# Tuning a minibinder against a bacterial OGFr domain protein

The target is an opioid growth factor receptor (OGFr) conserved domain-containing protein from Pseudomonadota.

Target sequence, possibly one domain of the protein: MASAKDLIRNYLGYDGMDHRQRTLAQSLAWDDDALESTHDFIQWWFPLPEPSAYNGHSPVASLAEFDELANDEVVRGGVERALRRILSFYGLRQQASGRIEKSSDWDSRSQNWAFRQNHNDLRMTRILKSLCLLGYRAQAQRLFVILEEVIQQTREPCDQVPLRYWREALSIPS

Starting minibinder sequence: MSVREILKENIKELVKMSRDELIEFAKEIIKENPELKTIEKATELVALLLMIYLLGEAGTATDEEIEKEAKEIAEEILKELQ

Co-folded model of the target and the binder:
Amino acid sequence: MASAKDLIRNYLGYDGMDHRQRTLAQSLAWDDDALESTHDFIQWWFPLPEPSAYNGHSPVASLAEFDELANDEVVRGGVERALRRILSFYGLRQQASGRIEKSSDWDSRSQNWAFRQNHNDLRMTRILKSLCLLGYRAQAQRLFVILEEVIQQTREPCDQVPLRYWREALSIPS
Amino acid sequence: MSVREILKENIKELVKMSRDELIEFAKEIIKENPELKTIEKATELVALLLMIYLLGEAGTATDEEIEKEAKEIAEEILKELQ
């Protein structure tokens, strides 16, 4: 039986399948409605060293194993593709400079997440932590900058609770 | 007082609570606020509290999964308060 590290490695870098027999390439090709409504892919795109409360099939590798994954160039390529796709899903893009900004699709793609507290806030915590562990801490920091800017402009204070957790996510040791 | 107003007024304490503490908080709030003793309002309260818990645990779930679990917990709370 393949280890959780091997499952993650194969999924992100080597055309492996998740628990529903889907590859990374297949889920990267989904439209926004599928990404919004599917609830068990995000743990494979952005794995963590801790179990998920609602997805018992998520792969859970140790912190030491995350160091190994972060040093695999092909796995890193998969992480970068997943990051690009999830940014696009949220109406964001990464510039050549590395800065993350609103995309031309912002007006339409921001509607499902930017204006009130919702389940995508949970996905953001996972995304930020996983990026830090997989060698993309700088990108996680830049993502948080735009998330903070957006949430402070668009949400009432009671809907800004996730900012605390997103900021704390950037402190995860790696 | 609405569920969201209750959360707004208590958020500093709520972010420090464990899952069990959040459920006990929900029980006390519902007990002291009869207008929340419907399945709809109790579920709404518990769903928002579960969201706070999941944010702290980096847990992910759909809105439907949170609603389902919140309803189960709310049913238990209302049964205990009957």
């Amino acid at each position: 039986m393949a280890s959780a590290k091997d499952l993650i490695r194969n999924y992100l870098g080597y055309d492996g399948m998740d628990h529903r027999q889907r590859t990374l390439a297949q889920s990267l090709a989904w439209d926004d409605d599928a990404l919004e409504s599917t609830h068990d892919f995000i743990q494979w795109w952005f794995p963590l060293p801790e179990p998920s409360a609602y997805n018992g099939h998520s792969p859970v590798a140790s912190l030491a194993e995350f160091d190994e994954l972060a040093n695999d160039e092909v796995v890193r390529g998969g992480v970068e593709r997943a990051l690009r796709r999830i940014l696009s899903f949220y109406g964001l893009r990464q510039q050549a400079s590395g800065r993350i900004e609103k995309s031309s699709d912002w007006d339409s793609r921001s509607q499902n997440w930017a204006f009130r507290q919702n389940h995508n806030d949970l996905r953001m915590t996972r995304i930020l932590k996983s990026l830090c562990l997989l060698g993309y801490r700088a990108q996680a920091q830049r993502l948080f900058v735009i998330l903070e800017e957006v949430i402070q402009q668009t949400r009432e204070p009671c809907d800004q609770v996730p900012l605390r957790y997103w900021r704390e996510a950037l402190s995860i040791p790696s | 007082m609405s569920v969201r107003e209750i959360l707004k007024e208590n958020i500093k304490e709520l972010v420090k609570m464990s899952r069990d503490e959040l459920i006990e908080f929900a029980k006390e709030i519902i007990k002291e606020n009869p207008e929340l003793k419907t399945i709809e309002k109790a579920t709404e309260l518990v769903a928002l509290l579960l969201m706070i818990y999941l944010l702290g645990e980096a847990g992910t779930a759909t809105d439907e999964e949170i609603e389902k679990e919140a309803k189960e917990i709310a049913e238990e709370i209302l049964k205990e308060l009957q």

All structures and binding effects described here, however plausible, are predicted rather than measured.

## T62N

Binder loop residue T62 rests against target H39, so what happens when it becomes asparagine?

Predicted affinity is about the same, and the starting sequence remains the working design. N62 keeps the contact and adds a hydrogen bond to H39, which may only repay the cost of taking its amide out of water.

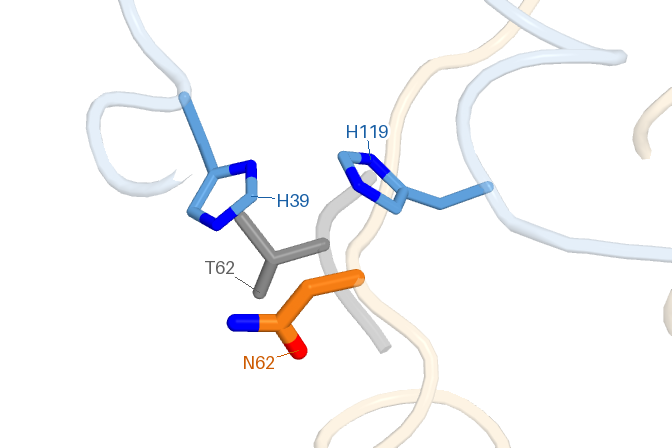
T62N beside target H39 and H119, with the old side chain gray, the new one orange and target residues blue. The close-ups each come from a single predicted structure, whose polar contacts are dashed; only those that persist from model to model count as bonds in the text.

## T62K

How does a long, positively charged lysine compare with T62 against target H39?

The mutant ranks about level and is set aside. K62 still lies against H39, suggesting that its charge adds little. Elsewhere, binder T60 gains contact with target R123, while binder M51 loses target Q117.

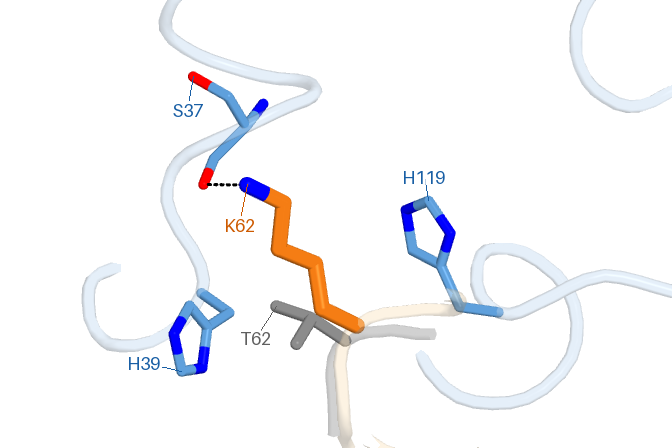
T62K with target S37, H39 and H119.

## T62S

What if T62, next to target H39, keeps its hydroxyl but loses its methyl group?

Computed binding goes up, and T62S enters the working design. Serine touches H39 just as threonine does, so the contacts do not explain the gain. A smaller, unbranched residue may let the loop settle more easily.

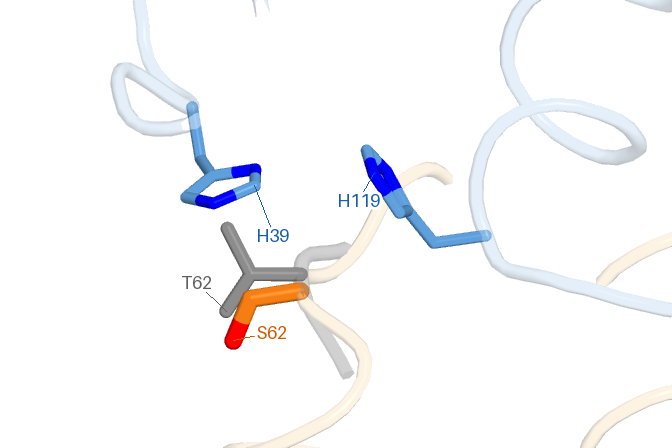
T62S with target H39 and H119.

## D63F

In binder helix 4, D63 touches target H119 and hydrogen-bonds to its backbone. What does an aromatic phenylalanine do here?

It is strongly disfavored by the calculation and is dropped. The mutant cannot be placed reliably on the target, so its contacts are unknown. One possibility is that the ring is too bulky for this spot.

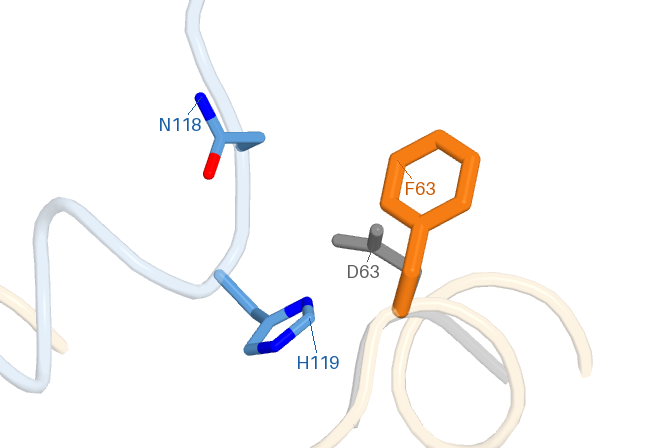
D63F with target N118 and H119.

## G59D

Binder loop residue G59 only grazes target L122. What follows from giving it an acidic side chain?

Predicted affinity increases greatly, and G59D joins T62S in the working design. D59 sits against target S52 and hydrogen-bonds to both S52 and the backbone of target A53. These bonds probably anchor the loop where glycine has no side chain to offer.

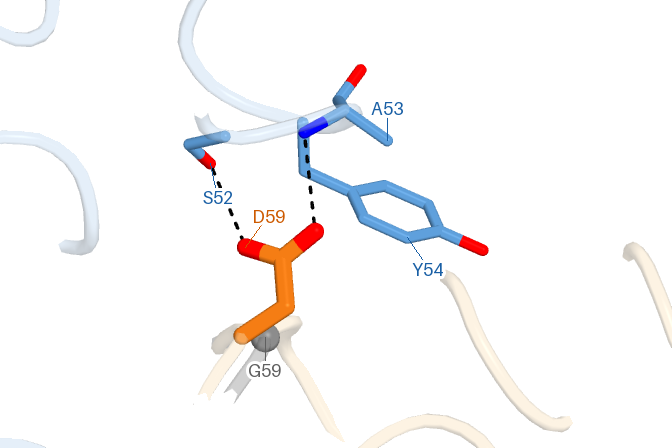
G59D with target S52, A53 and Y54.

## L55S

L55, in binder helix 3, nestles among target D121, L122, P162 and Y165. How does a small, polar serine fare in its place?

The mutant ranks far worse, so leucine stays. S55 still touches Y165 and makes a backbone hydrogen bond to target T125, but loses D121, L122 and P162. Among other shifts, binder M51 also loses L122. The likely cost is a largely hydrophobic pocket left underfilled.

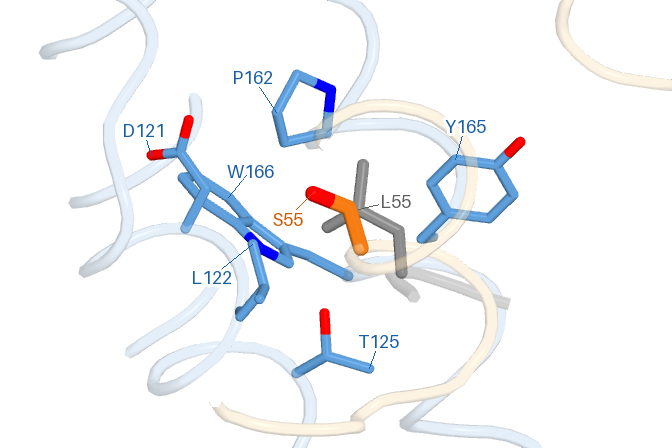
L55S among target D121, L122, T125, P162, Y165 and W166.

## L55A

What about alanine, small but nonpolar, where L55 meets target D121, L122, P162 and Y165?

Computed binding goes down sharply, and the working design is unchanged. A55 shows the same contacts as serine, with the same shifts nearby. This points to lost side-chain volume, more than serine's polarity, as the trouble in both mutants.

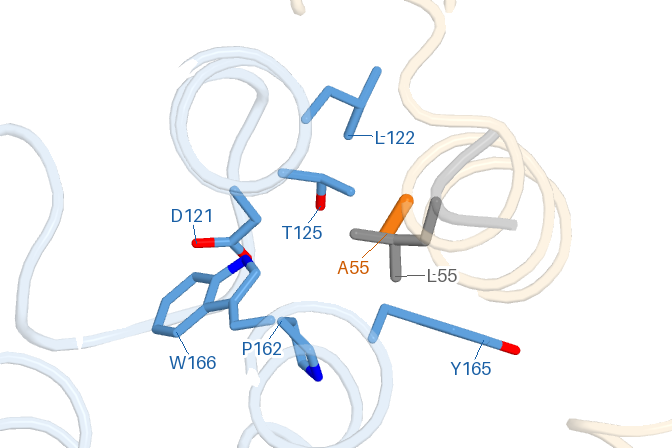
L55A among target D121, L122, T125, P162, Y165 and W166.

## D63A

In the working design, D63 touches target N118 and H119 and bonds to the H119 backbone. What comes of trimming it to alanine?

The replacement is computed to be roughly neutral and is not kept. A63 merely brushes H119, while binder M51 and T60 pick up target N118 and R126, respectively. The aspartate's hydrogen bond seems to bring little net benefit.

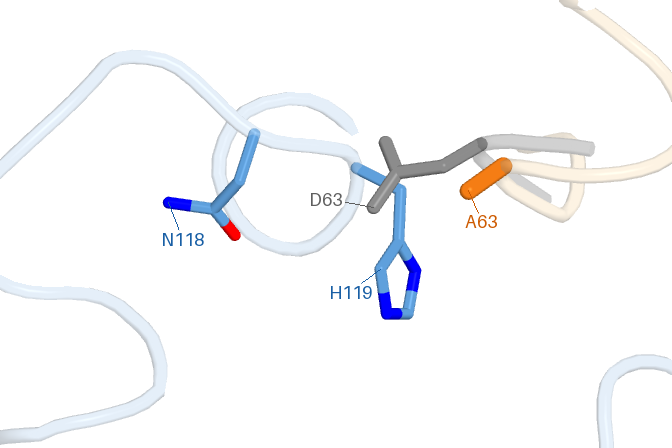
D63A with target N118 and H119.

## D63S

Does it matter if serine takes D63's place beside target N118 and H119?

Predicted affinity hardly moves, and D63 stays. S63 makes only faint contact with H119, with no compensating gains elsewhere. Taken with alanine and phenylalanine, this suggests that the position tolerates small residues much better than a large ring.

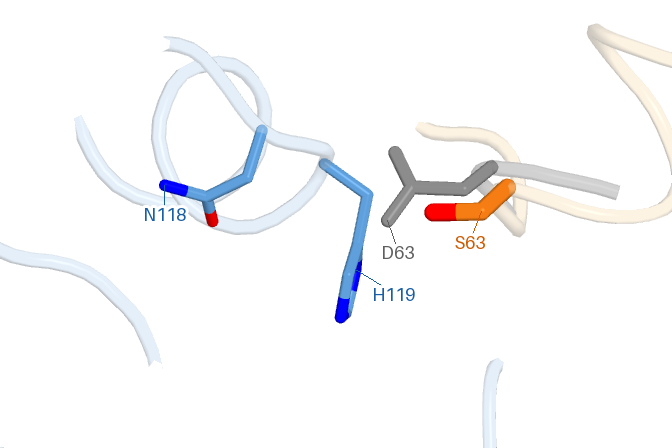
D63S with target N118 and H119.

## E65K

E65, in binder helix 4, leans on target Y54. What is the effect of reversing its charge?

Computed binding holds about steady, and E65 is retained. K65 leans on Y54 too. Both side chains have a stretch of methylene groups, which may matter more to the tyrosine than the charge at the tip.

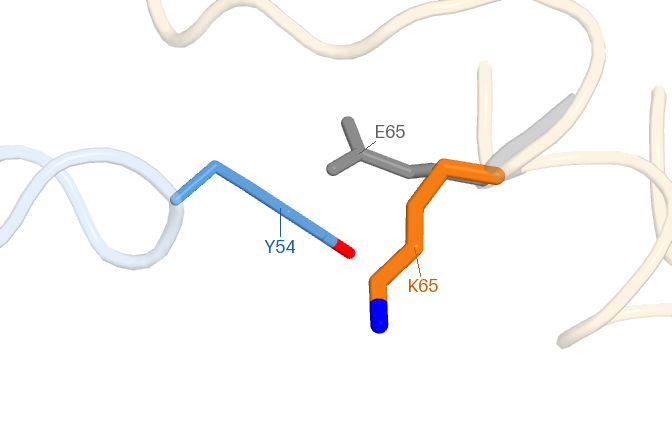
E65K with target Y54.

## L55W

How does the pocket of target D121, L122, P162 and Y165 respond when binder L55 grows into tryptophan?

The replacement is computed to be highly unfavorable and is discarded. W55 keeps leucine's partners and also reaches target Q117 and V161, so lost contacts are not the explanation. The rigid ring may fit only with strain. Since serine and alanine also rank far worse, the pocket appears to select for size and shape.

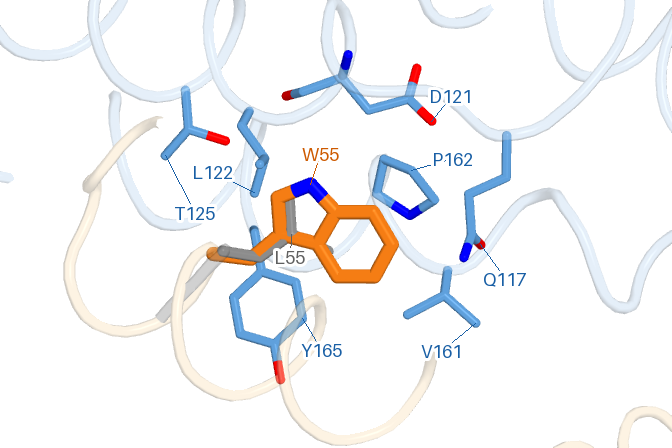
L55W among target Q117, D121, L122, T125, V161, P162 and Y165.

## S62Q

Binder S62 now supplies the loop's contact with target H39. What changes with the longer reach of glutamine?

Predicted affinity decreases, so serine remains. Yet Q62 keeps the contact and hydrogen-bonds to target H39, H119 and the backbone of E36 and S37. Ordering and desolvating a long polar side chain may cost more than those bonds return, consistent with serine, the smallest residue tried here, ranking best.

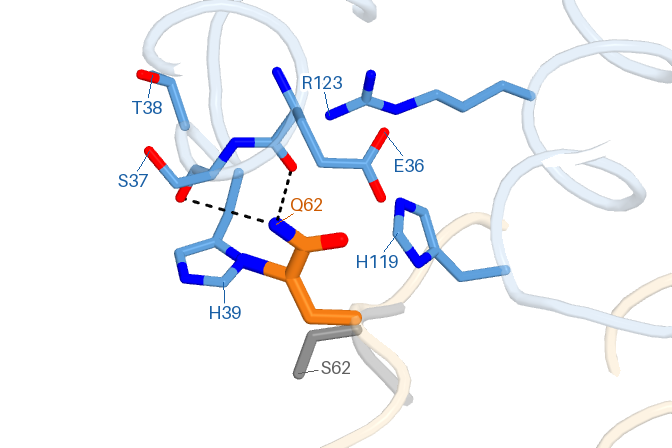
S62Q with target E36, S37, T38, H39, H119 and R123.

## A58L

Binder loop residue A58 touches target K129. What does a larger hydrophobic side chain bring?

The mutant ranks about the same and is not carried forward. L58 trades K129 for target E50 and T125, and binder T60 gains a backbone hydrogen bond to target N55. The gains and the loss may roughly cancel.

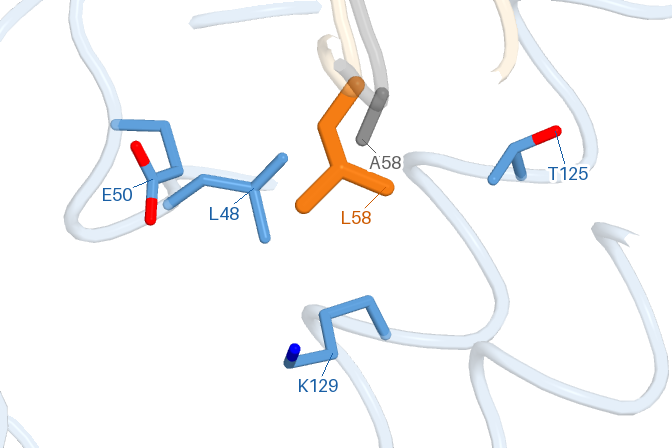
A58L with target L48, E50, T125 and K129.

## V15S

V15, in binder helix 1, lies against target R164 and Y165. What happens when this nonpolar residue becomes serine?

The replacement is favored by the calculation and joins the working design. S15 keeps Y165 and gives up R164. Meanwhile, binder K8 meets target P157 and C158, and binder I11 reaches Y165. The smaller residue may let helix 1 seat more closely, so that the benefit arises at its neighbors.

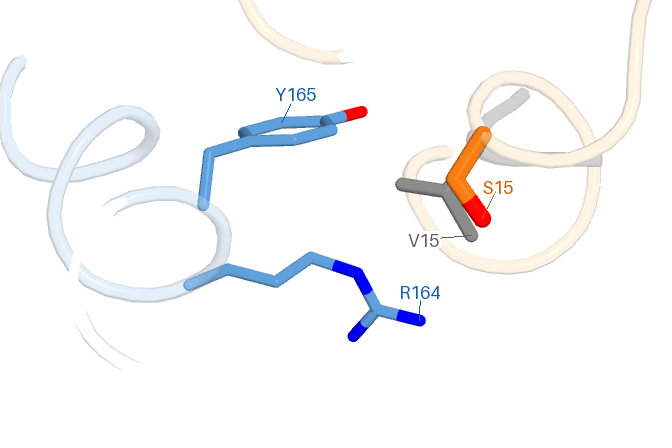
V15S with target R164 and Y165.

## T60D

Binder loop residue T60 hydrogen-bonds to target Q43 and touches target L122, R123 and R126. How does an aspartate fare near these arginines?

Computed binding goes down steeply, and T60 stays. On the target, D60 forms a salt bridge with R123, hydrogen-bonds to H39 and H119, touches I42 and makes a backbone hydrogen bond to N55, but leaves Q43, L122 and R126. Neighboring loop residues gain bonds, while binder K8 and I11 lose the contacts that came with V15S. Burying a charge and shifting the binder plausibly outweigh the new interactions.

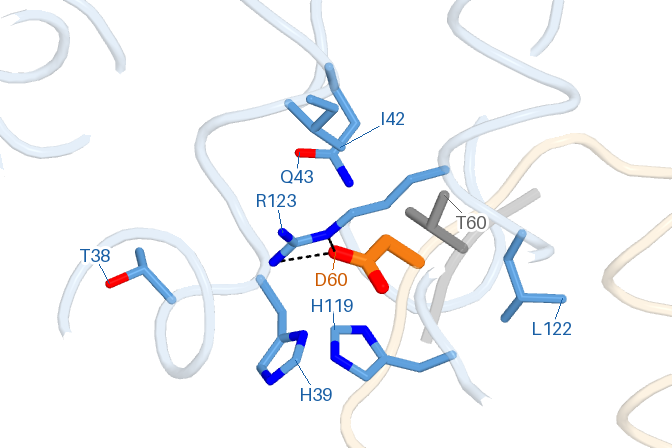
T60D among target T38, H39, I42, Q43, H119, L122 and R123.

## What this target wants from a binder

The best design in the series carries T62S+G59D+V15S. It ranks far better than the start, and its interface is predicted with confidence.

Final sequence: MSVREILKENIKELSKMSRDELIEFAKEIIKENPELKTIEKATELVALLLMIYLLGEADTASDEEIEKEAKEIAEEILKELQ

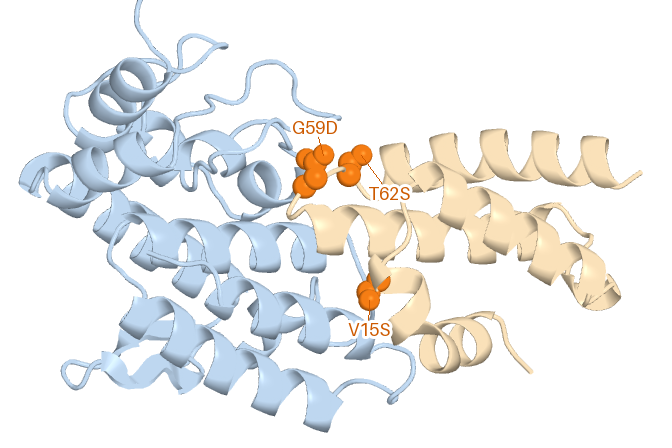
The final complex, with the target pale blue, the binder pale orange and the side chains of S15, D59 and S62 as orange spheres.

The predictions favor a medium-sized hydrophobic residue at binder position 55, where leucine fits among target D121, L122, P162 and Y165. In the following loop, they favor aspartate at 59 to bond with target S52 and A53, neutral threonine at 60 to bond with target Q43, and a small serine at 62 beside target H39. In helix 1, they prefer serine to valine at 15, with K8 and I11 resting on the target stretch from P157 to Y165.

The model also pairs binder R4 with target D159 in a salt bridge, sets binder M51 and L54 against target L122, and gathers binder L54, A61 and E69 around target Y54, though no mutant tests these positions. Leucine at 58, alanine or serine at 63 and lysine at 65 make little computed difference.

The calculations argue against shrinking L55 or enlarging it to tryptophan, and against aspartate at 60, glutamine at 62 and phenylalanine at 63. Several of these replacements add contacts yet rank worse, so a side chain's fit appears to be a better guide than how many partners it reaches.